# Side-chain changes in a nanobody against otu1

The target is the putative ubiquitin thioesterase otu1 from Schizosaccharomyces pombe.

Target sequence: MSSLRLRLKYENQSAVETVEANATVGSFLDLVAAKFSLPRNSIALKFGFPPQDIPLVNSDVPLSTLVSSGQQILVLKNAATSFSTNEPAKPPIPNAATKPTFPPQTEISNPPAVSHQSKNTSQDPPYVSTPIGDIALRVMPDDNSCLFRALSKPLGFSPYELREIVANQVLSNPDIYSTAILGKPSIEYASWIRKETSWGGYIELSILSSHFGVEICSVDVKTGRVDSYNPQPATGQRTYIVYSGIHYDLAALAAVLWDTDVDVVLFDASDVTITPYVQQLASLLKNMHYYTDTASFSIRCTICGTGLVGEKDATAHALATGHTQFGEY

Starting nanobody, numbered sequentially along the chain: DVQLVESGGGLVQPGGSLRLSCAASGFTFSHYTVGWFRQAPGKEREFIGAISYGGSDTYYADSVKGRFTISRDNSKNTLYLQMNSLRPEDTAVYYCAKDRGESYAWRSPVAYDYWGQGTLVTVSS

A model of the two together, with the target as the first chain:
Amino acid sequence: MSSLRLRLKYENQSAVETVEANATVGSFLDLVAAKFSLPRNSIALKFGFPPQDIPLVNSDVPLSTLVSSGQQILVLKNAATSFSTNEPAKPPIPNAATKPTFPPQTEISNPPAVSHQSKNTSQDPPYVSTPIGDIALRVMPDDNSCLFRALSKPLGFSPYELREIVANQVLSNPDIYSTAILGKPSIEYASWIRKETSWGGYIELSILSSHFGVEICSVDVKTGRVDSYNPQPATGQRTYIVYSGIHYDLAALAAVLWDTDVDVVLFDASDVTITPYVQQLASLLKNMHYYTDTASFSIRCTICGTGLVGEKDATAHALATGHTQFGEY
Amino acid sequence: DVQLVESGGGLVQPGGSLRLSCAASGFTFSHYTVGWFRQAPGKEREFIGAISYGGSDTYYADSVKGRFTISRDNSKNTLYLQMNSLRPEDTAVYYCAKDRGESYAWRSPVAYDYWGQGTLVTVSS
Repeated sequence: MSSLRLRLKYENQSAVETVEANATVGSFLDLVAAKFSLPRNSIALKFGFPPQDIPLVNSDVPLSTLVSSGQQILVLKNAATSFSTNEPAKPPIPNAATKPTFPPQTEISNPPAVSHQSKNTSQDPPYVSTPIGDIALRVMPDDNSCLFRALSKPLGFSPYELREIVANQVLSNPDIYSTAILGKPSIEYASWIRKETSWGGYIELSILSSHFGVEICSVDVKTGRVDSYNPQPATGQRTYIVYSGIHYDLAALAAVLWDTDVDVVLFDASDVTITPYVQQLASLLKNMHYYTDTASFSIRCTICGTGLVGEKDATAHALATGHTQFGEY
Repeated sequence: DVQLVESGGGLVQPGGSLRLSCAASGFTFSHYTVGWFRQAPGKEREFIGAISYGGSDTYYADSVKGRFTISRDNSKNTLYLQMNSLRPEDTAVYYCAKDRGESYAWRSPVAYDYWGQGTLVTVSS
């Protein structure tokens, strides 16, 4: 009630701003204009997913009647309408040209949306049908940034920016993020997590969920266990990532299965029905053997080749050597 | 004012090599994944490859894997594509593109918010 915490995104710039609960649309617009050095009359604001305009005509309206704390606000610079023939050729209409390769649970024979009868091939992402639509797995590239890539859409920041946020939080709070917690001094941890070769884990999930005021639920494919970070989120919003032992992916409500641009990736944290749907997706993935058993012997450091037993042993190895890249035995 | 400018296209014989460059400005180049796409006449844009913001991870379409190499020089704000063993089917306009930053579908054109004008590569005997 006393304040709104909003994520602002302008082109490649991002900021979190806290405004008074009684702030008006007009006072917020002034803040945004100053923040990004934009002419006030050139600014358009959008919120939510899908993005909707914040009405600017009644600048005396309290902002809290239009947006909720924790929402991302897209800041756009309007220009006088001019038809531009110099605009690059727009990308083709999104299609299924580059889908993750998975063994499908069952080939789904759906017509393509464009023809009302079109369907994707057997290369559809894994998904489950629910009363609210398809909960699909959005597979992240198999690289060292998969946690940060999975969180980029829900949190509205690039993997680079998310690593920077974590590093800055660690540096700003050394009493919380001590050597005992991090496995190394906070300065060294911050430098380490900034490297794109460093894996994120539970420390990063805890920091990011707290920083953004969003609950992050990690759903384990093998066990179906849900680990919740920030379970009473200030924004009232929740996102789901899917953990397969050494890899993170994103669970999304896919309005169009082959069009990730219209995914719903933030959910009302009070909606008790969503977690079971994501657990159904995890069960599908388990049956497809989409996991690595981190509790058994037989992981190996990919930097030095050391064989390790389970996640505990991998953590001890990382502490001792600084090596954080691991593969299955 | 985000700009991506491709160069290095041209006519080359089958089996030959070309190196494309993409000069980036108007954004912090080192913060974003960047990628290459190509488009032959009458076809949709095809993903060629992408490289992570620090350059440590590279991804390729199956059609070019082993023949093409993506690299970047963040000190020069430049993305490169080394194309070896070129084939007539590699004939296309080649585009570089900047990832939106928060997209996870970066093999798809929708993940990219800015594009270059393209450079033509023709592979013909």

All structures here, and all verdicts on whether a change helps binding, are computed rather than measured.

## Candidate 1: F27S and E102N

With F27S in CDR1 and E102N in CDR3, the nanobody scores far below the starting design. Its Phe27 has no stable target contact, but Glu102 forms a salt bridge with target Lys9, rests against Ser152 and Gly156, and shares a backbone hydrogen bond with Lys153. The variant cannot be placed reliably. Losing the charge may matter, as may losing an aromatic ring that often supports CDR1.

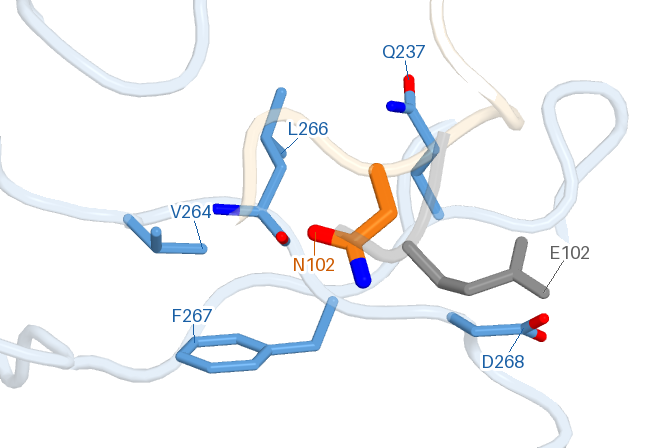
E102N (old side chain gray, new orange), with the old binder overlaid on the new pose and target Gln237, Val264 and Phe267 in blue. These views use one predicted model apiece and draw its polar contacts as dashes; the description keeps to bonds found in a majority of the models.

## Candidate 2: Y53R and G101S

Pairing Y53R in CDR2 with G101S in CDR3 sharply reduces predicted binding relative to the start. Binder Tyr53 lies against target Pro159, Tyr160 and Glu196 and hydrogen-bonds to Arg163, while Gly101 grazes target Ser152 and residues 157–159. No dependable pose emerges. Arginine might be repelled by Arg163, and serine might crowd a spot suited to glycine.

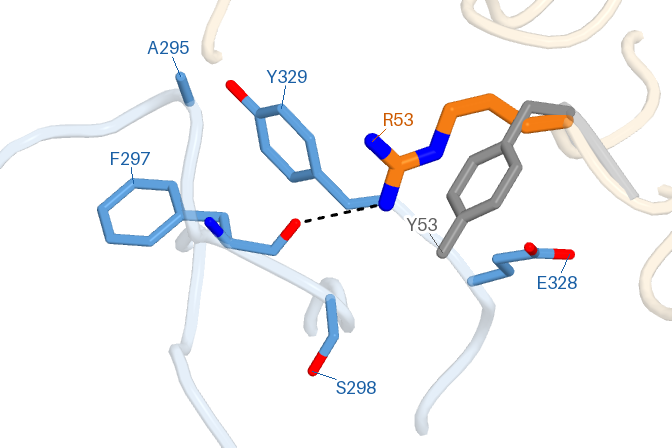
Y53R, with the old binder overlaid on the new pose, and target Phe297, Glu328 and Tyr329.

## Candidate 3: E102T and A105E

The CDR3 changes E102T and A105E improve predicted binding, and this candidate becomes the running best. The pose shifts, and Thr102 gives up glutamate's bonds to target Lys9 and Lys153, settling against Gly156 and Phe157. Binder Glu105 touches target Thr260, as alanine did. The Lys9 salt bridge thus appears dispensable, although either change could supply the gain.

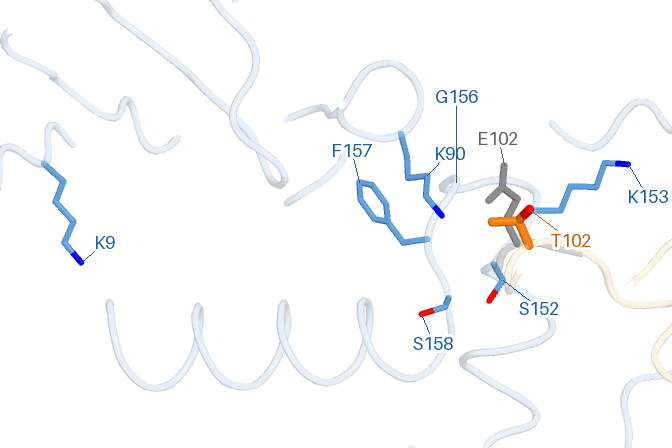
E102T with target Lys9, Lys153, Gly156 and Phe157.

## Candidate 4: Y59R and E105A

This candidate combines Y59R in CDR2 with the reversion E105A and scores far below the running best. Binder Tyr59 leans on target Pro141 and hydrogen-bonds to Asp143. Arginine could in principle pair with that aspartate, yet the variant finds no convincing placement. Since the starting design docks with Ala105, suspicion falls on the lost tyrosine, though it is not tested alone.

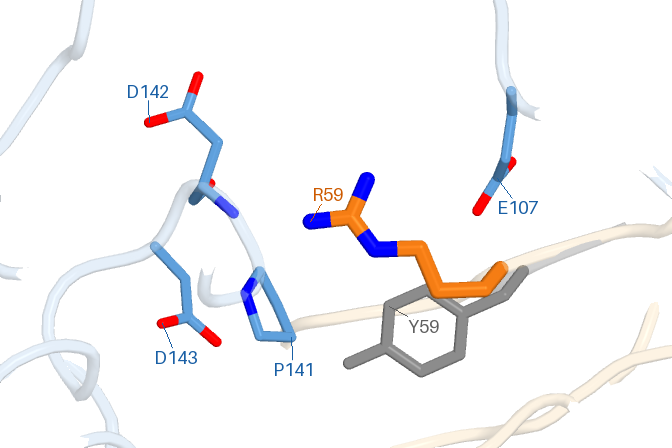
Y59R with target Pro141, Asp142 and Asp143.

## Candidate 5: T33R

Predicted binding is reduced by the single CDR1 change T33R. Binder Thr33 only brushes target Arg149, and arginine puts a second positive charge beside it. The pose moves, Glu105 loses target Thr260, and framework residues Glu44 and Glu46 meet target Pro112 and Val114. Repulsion between the arginines is the likely cost.

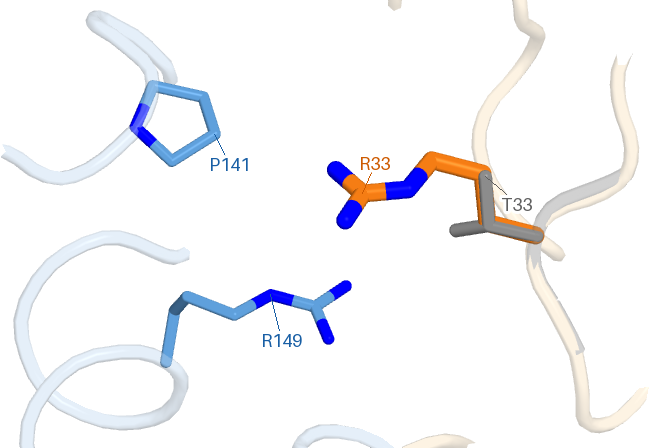
T33R and target Arg149, with the old binder overlaid on the new pose.

## Candidate 6: G101K and E105A

Together, G101K and E105A greatly reduce predicted binding. Binder Gly101 skims target Arg149, Ser152 and residues 157–159, so a long, positive lysine could meet both crowding and repulsion. Alanine also shortens the side chain facing target Thr260. Without a trustworthy pose for the variant, these explanations remain tentative.

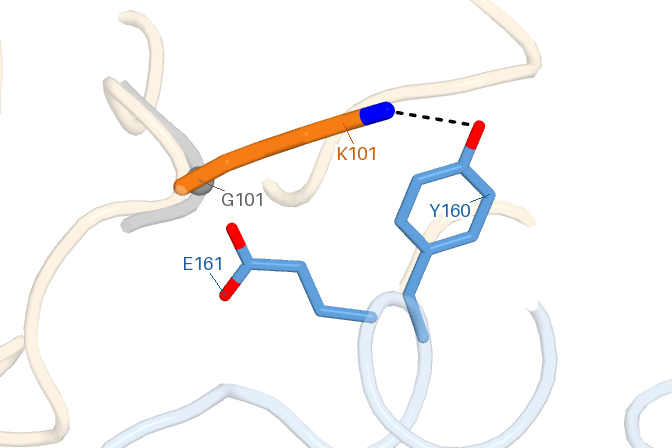
G101K with target Tyr160 and Glu161, the old binder overlaid on the new pose.

## Candidate 7: H31Y

H31Y, in CDR1, scores below the running best. Binder His31 both touches and hydrogen-bonds to target Tyr160, whereas tyrosine keeps only the packing. Binder Ser56 also loses a hydrogen bond to target Glu196. These losses seem to outweigh new contacts from Tyr53 to target Pro159 and from Tyr59 to the backbone of target Asp142 and Asp143.

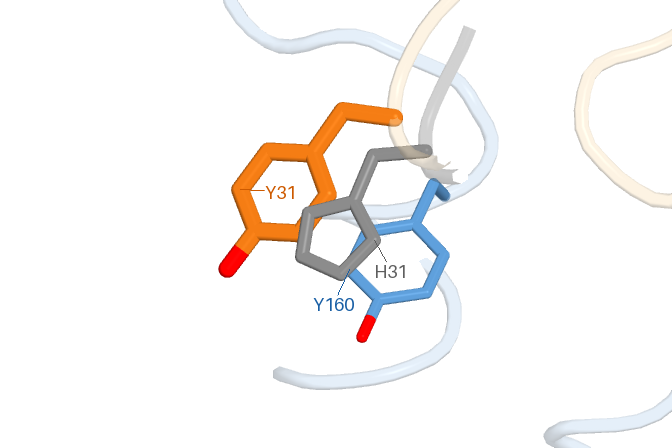
H31Y with target Tyr160.

## Candidate 8: T33D

With T33D, predicted binding is improved, and the change joins E102T and A105E in the running best. The pose adjusts, and threonine's glancing contact with target Arg149 becomes a salt bridge. Because aspartate helps where arginine hurts, each as a lone change, charge complementarity is a persuasive explanation.

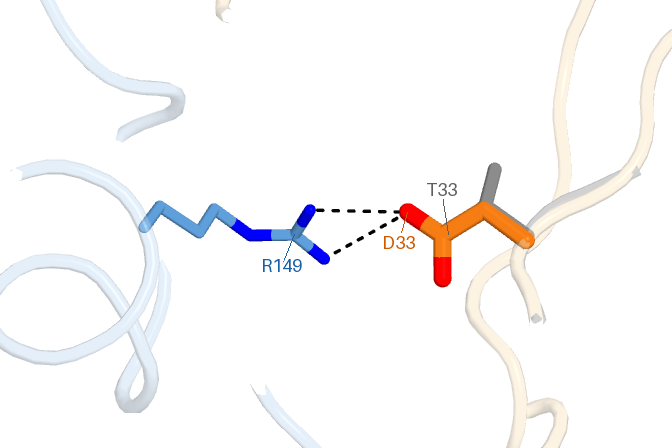
T33D and target Arg149, with the old binder overlaid on the new pose.

## Candidate 9: E105T and R107E

A candidate carrying E105T and R107E in CDR3 scores below the new running best. Binder Glu105 contacts target Thr260, and Arg107 hydrogen-bonds to target Ser118, but neither replacement holds a steady contact. In the shifted pose, Tyr59 also lets go of target Pro141 and Asp143. Gains elsewhere, including binder Arg100 reaching target Pro94 and Asn95, apparently fail to compensate.

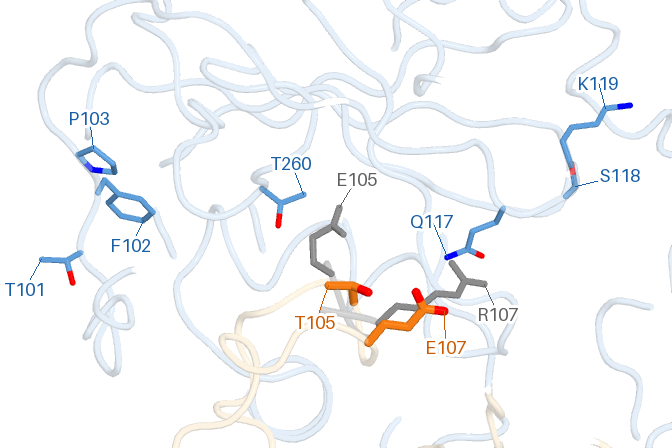
E105T and R107E with target Gln117, Ser118, Lys119 and Thr260.

## Candidate 10: Y32L and V110K

Y32L in CDR1 and V110K in CDR3 leave predicted binding essentially unchanged, so neither is kept. Leucine loses the tyrosine's faint contact with target Glu161. Where binder Val110 hardly reaches target Asp261, lysine forms a salt bridge with Asp259. The two changes may offset each other, or the bridge may simply be worth little.

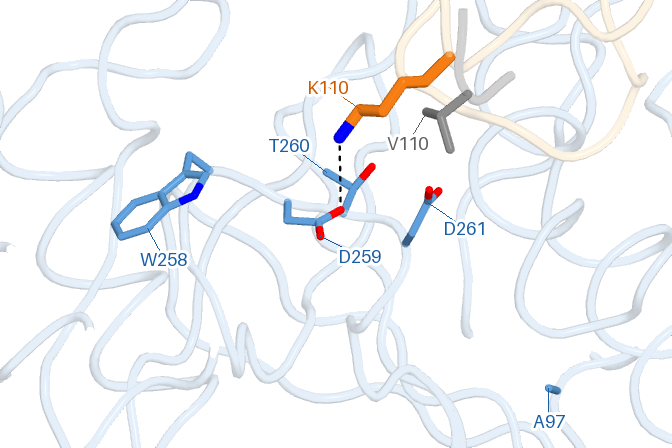
V110K with target Trp258, Asp259, Thr260 and Asp261.

## Candidate 11: D57Y and V110R

With D57Y in CDR2 and V110R in CDR3, the nanobody scores above the running best, and both changes carry forward. Binder Asp57 sits near two like charges, target Asp143 and Glu196. In the shifted pose, neutral tyrosine fits against both, contacts Thr197 and hydrogen-bonds to Asn144. Binder Arg110 forms a salt bridge with target Asp259 and a hydrogen bond to the Trp258 backbone. Relieved repulsion and added contacts could each contribute.

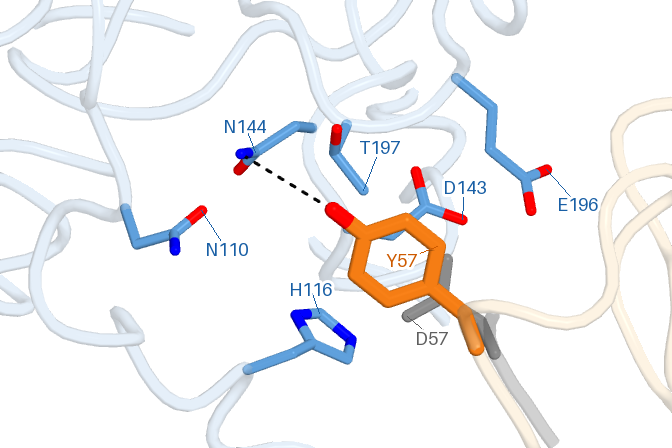
D57Y with target Asp143, Asn144, Glu196 and Thr197.

## Candidate 12: Y104E and R110Y

Predicted binding is steeply reduced by Y104E and R110Y in CDR3. Binder Tyr104 nestles among target Arg138, Met140, Lys153, Leu250 and Thr260 and hydrogen-bonds to Asp263. Glutamate retains only Thr260 as a partner and brings negative charge near Asp263. As the pose moves, Tyr110 trades the bonds to target Trp258 and Asp259 for contact with Phe49. Both changes plausibly suit this acidic stretch poorly.

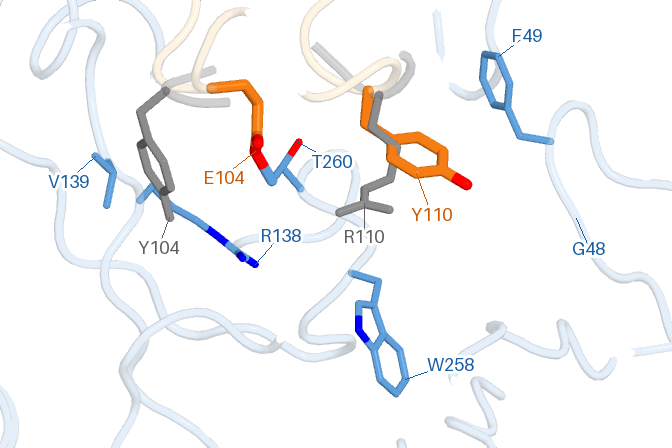
Y104E and R110Y with target Phe49, Arg138, Trp258 and Thr260, the old binder overlaid on the new pose.

## Candidate 13: Y53R and R110V

Combining Y53R with the reversion R110V yields a candidate that scores far below the running best. It removes the ring resting on target Tyr160 and Glu196, along with the charge paired with Asp259, and no reliable complex is predicted. Earlier designs dock with Val110, while neither Y53R candidate docks convincingly, which implicates Arg53 without isolating it.

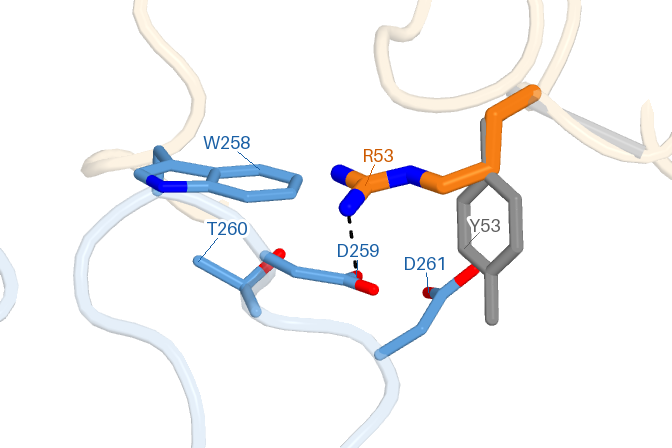
Y53R, with the old binder overlaid on the new pose, and target residues Trp258 to Asp261.

## Candidate 14: T102S

T102S slightly reduces predicted binding. Binder Thr102 sits against target Gly156 and Phe157, whereas serine, smaller by a methyl group, touches Ser152 instead. That methyl probably provides a little useful packing, which a regained contact between binder Tyr53 and target Pro159 does not quite replace.

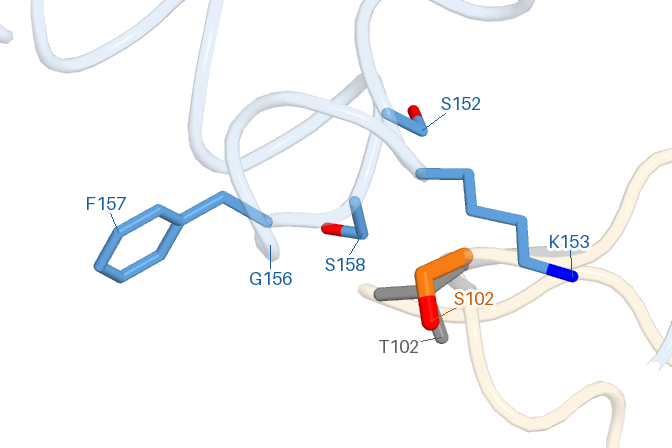
T102S with target Ser152, Gly156 and Phe157.

## What otu1 wants from a binder

The best design overall is candidate 11, which carries T33D, D57Y, E102T, A105E and V110R. It scores far above the start, and its interface is predicted with confidence.

Final sequence: DVQLVESGGGLVQPGGSLRLSCAASGFTFSHYDVGWFRQAPGKEREFIGAISYGGSYTYYADSVKGRFTISRDNSKNTLYLQMNSLRPEDTAVYYCAKDRGTSYEWRSPRAYDYWGQGTLVTVSS

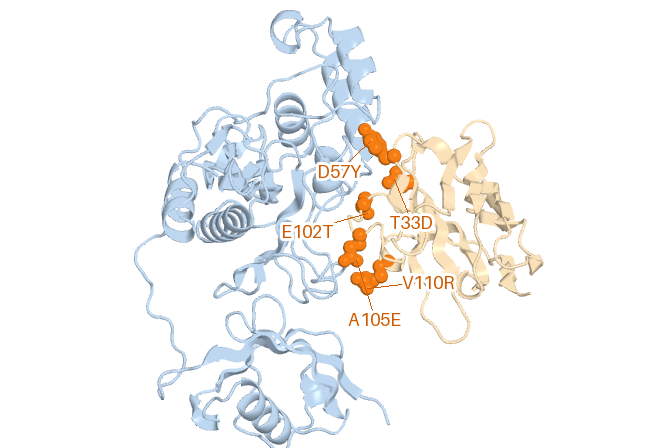
The final complex, with the target pale blue, the binder pale orange and side chains that differ from the start as orange spheres.

The predictions favor tyrosines that both pack and hydrogen-bond: binder Tyr53 by target Tyr160 and Arg163, Tyr57 by Asn144, Tyr59 by Pro141 and Asp143, and Tyr104 by Met140, Leu250 and Asp263. Binder Trp106 adds packing on Pro141, while the serines and glycines between positions 52 and 56 hold target Glu196 through hydrogen bonds.

Around these contacts, they favor charges matched to the local surface, with aspartate at binder position 33 facing Arg149 and arginine at 110 facing Asp259. Histidine is preferred to tyrosine at 31, threonine is narrowly preferred to serine at 102, and glutamate at 105 engages target Thr260.

They disfavor positive charge beside target Arg149. Replacing binder Tyr53, Tyr59 or Tyr104, or enlarging Gly101, also looks best avoided, although that evidence comes entirely from paired changes.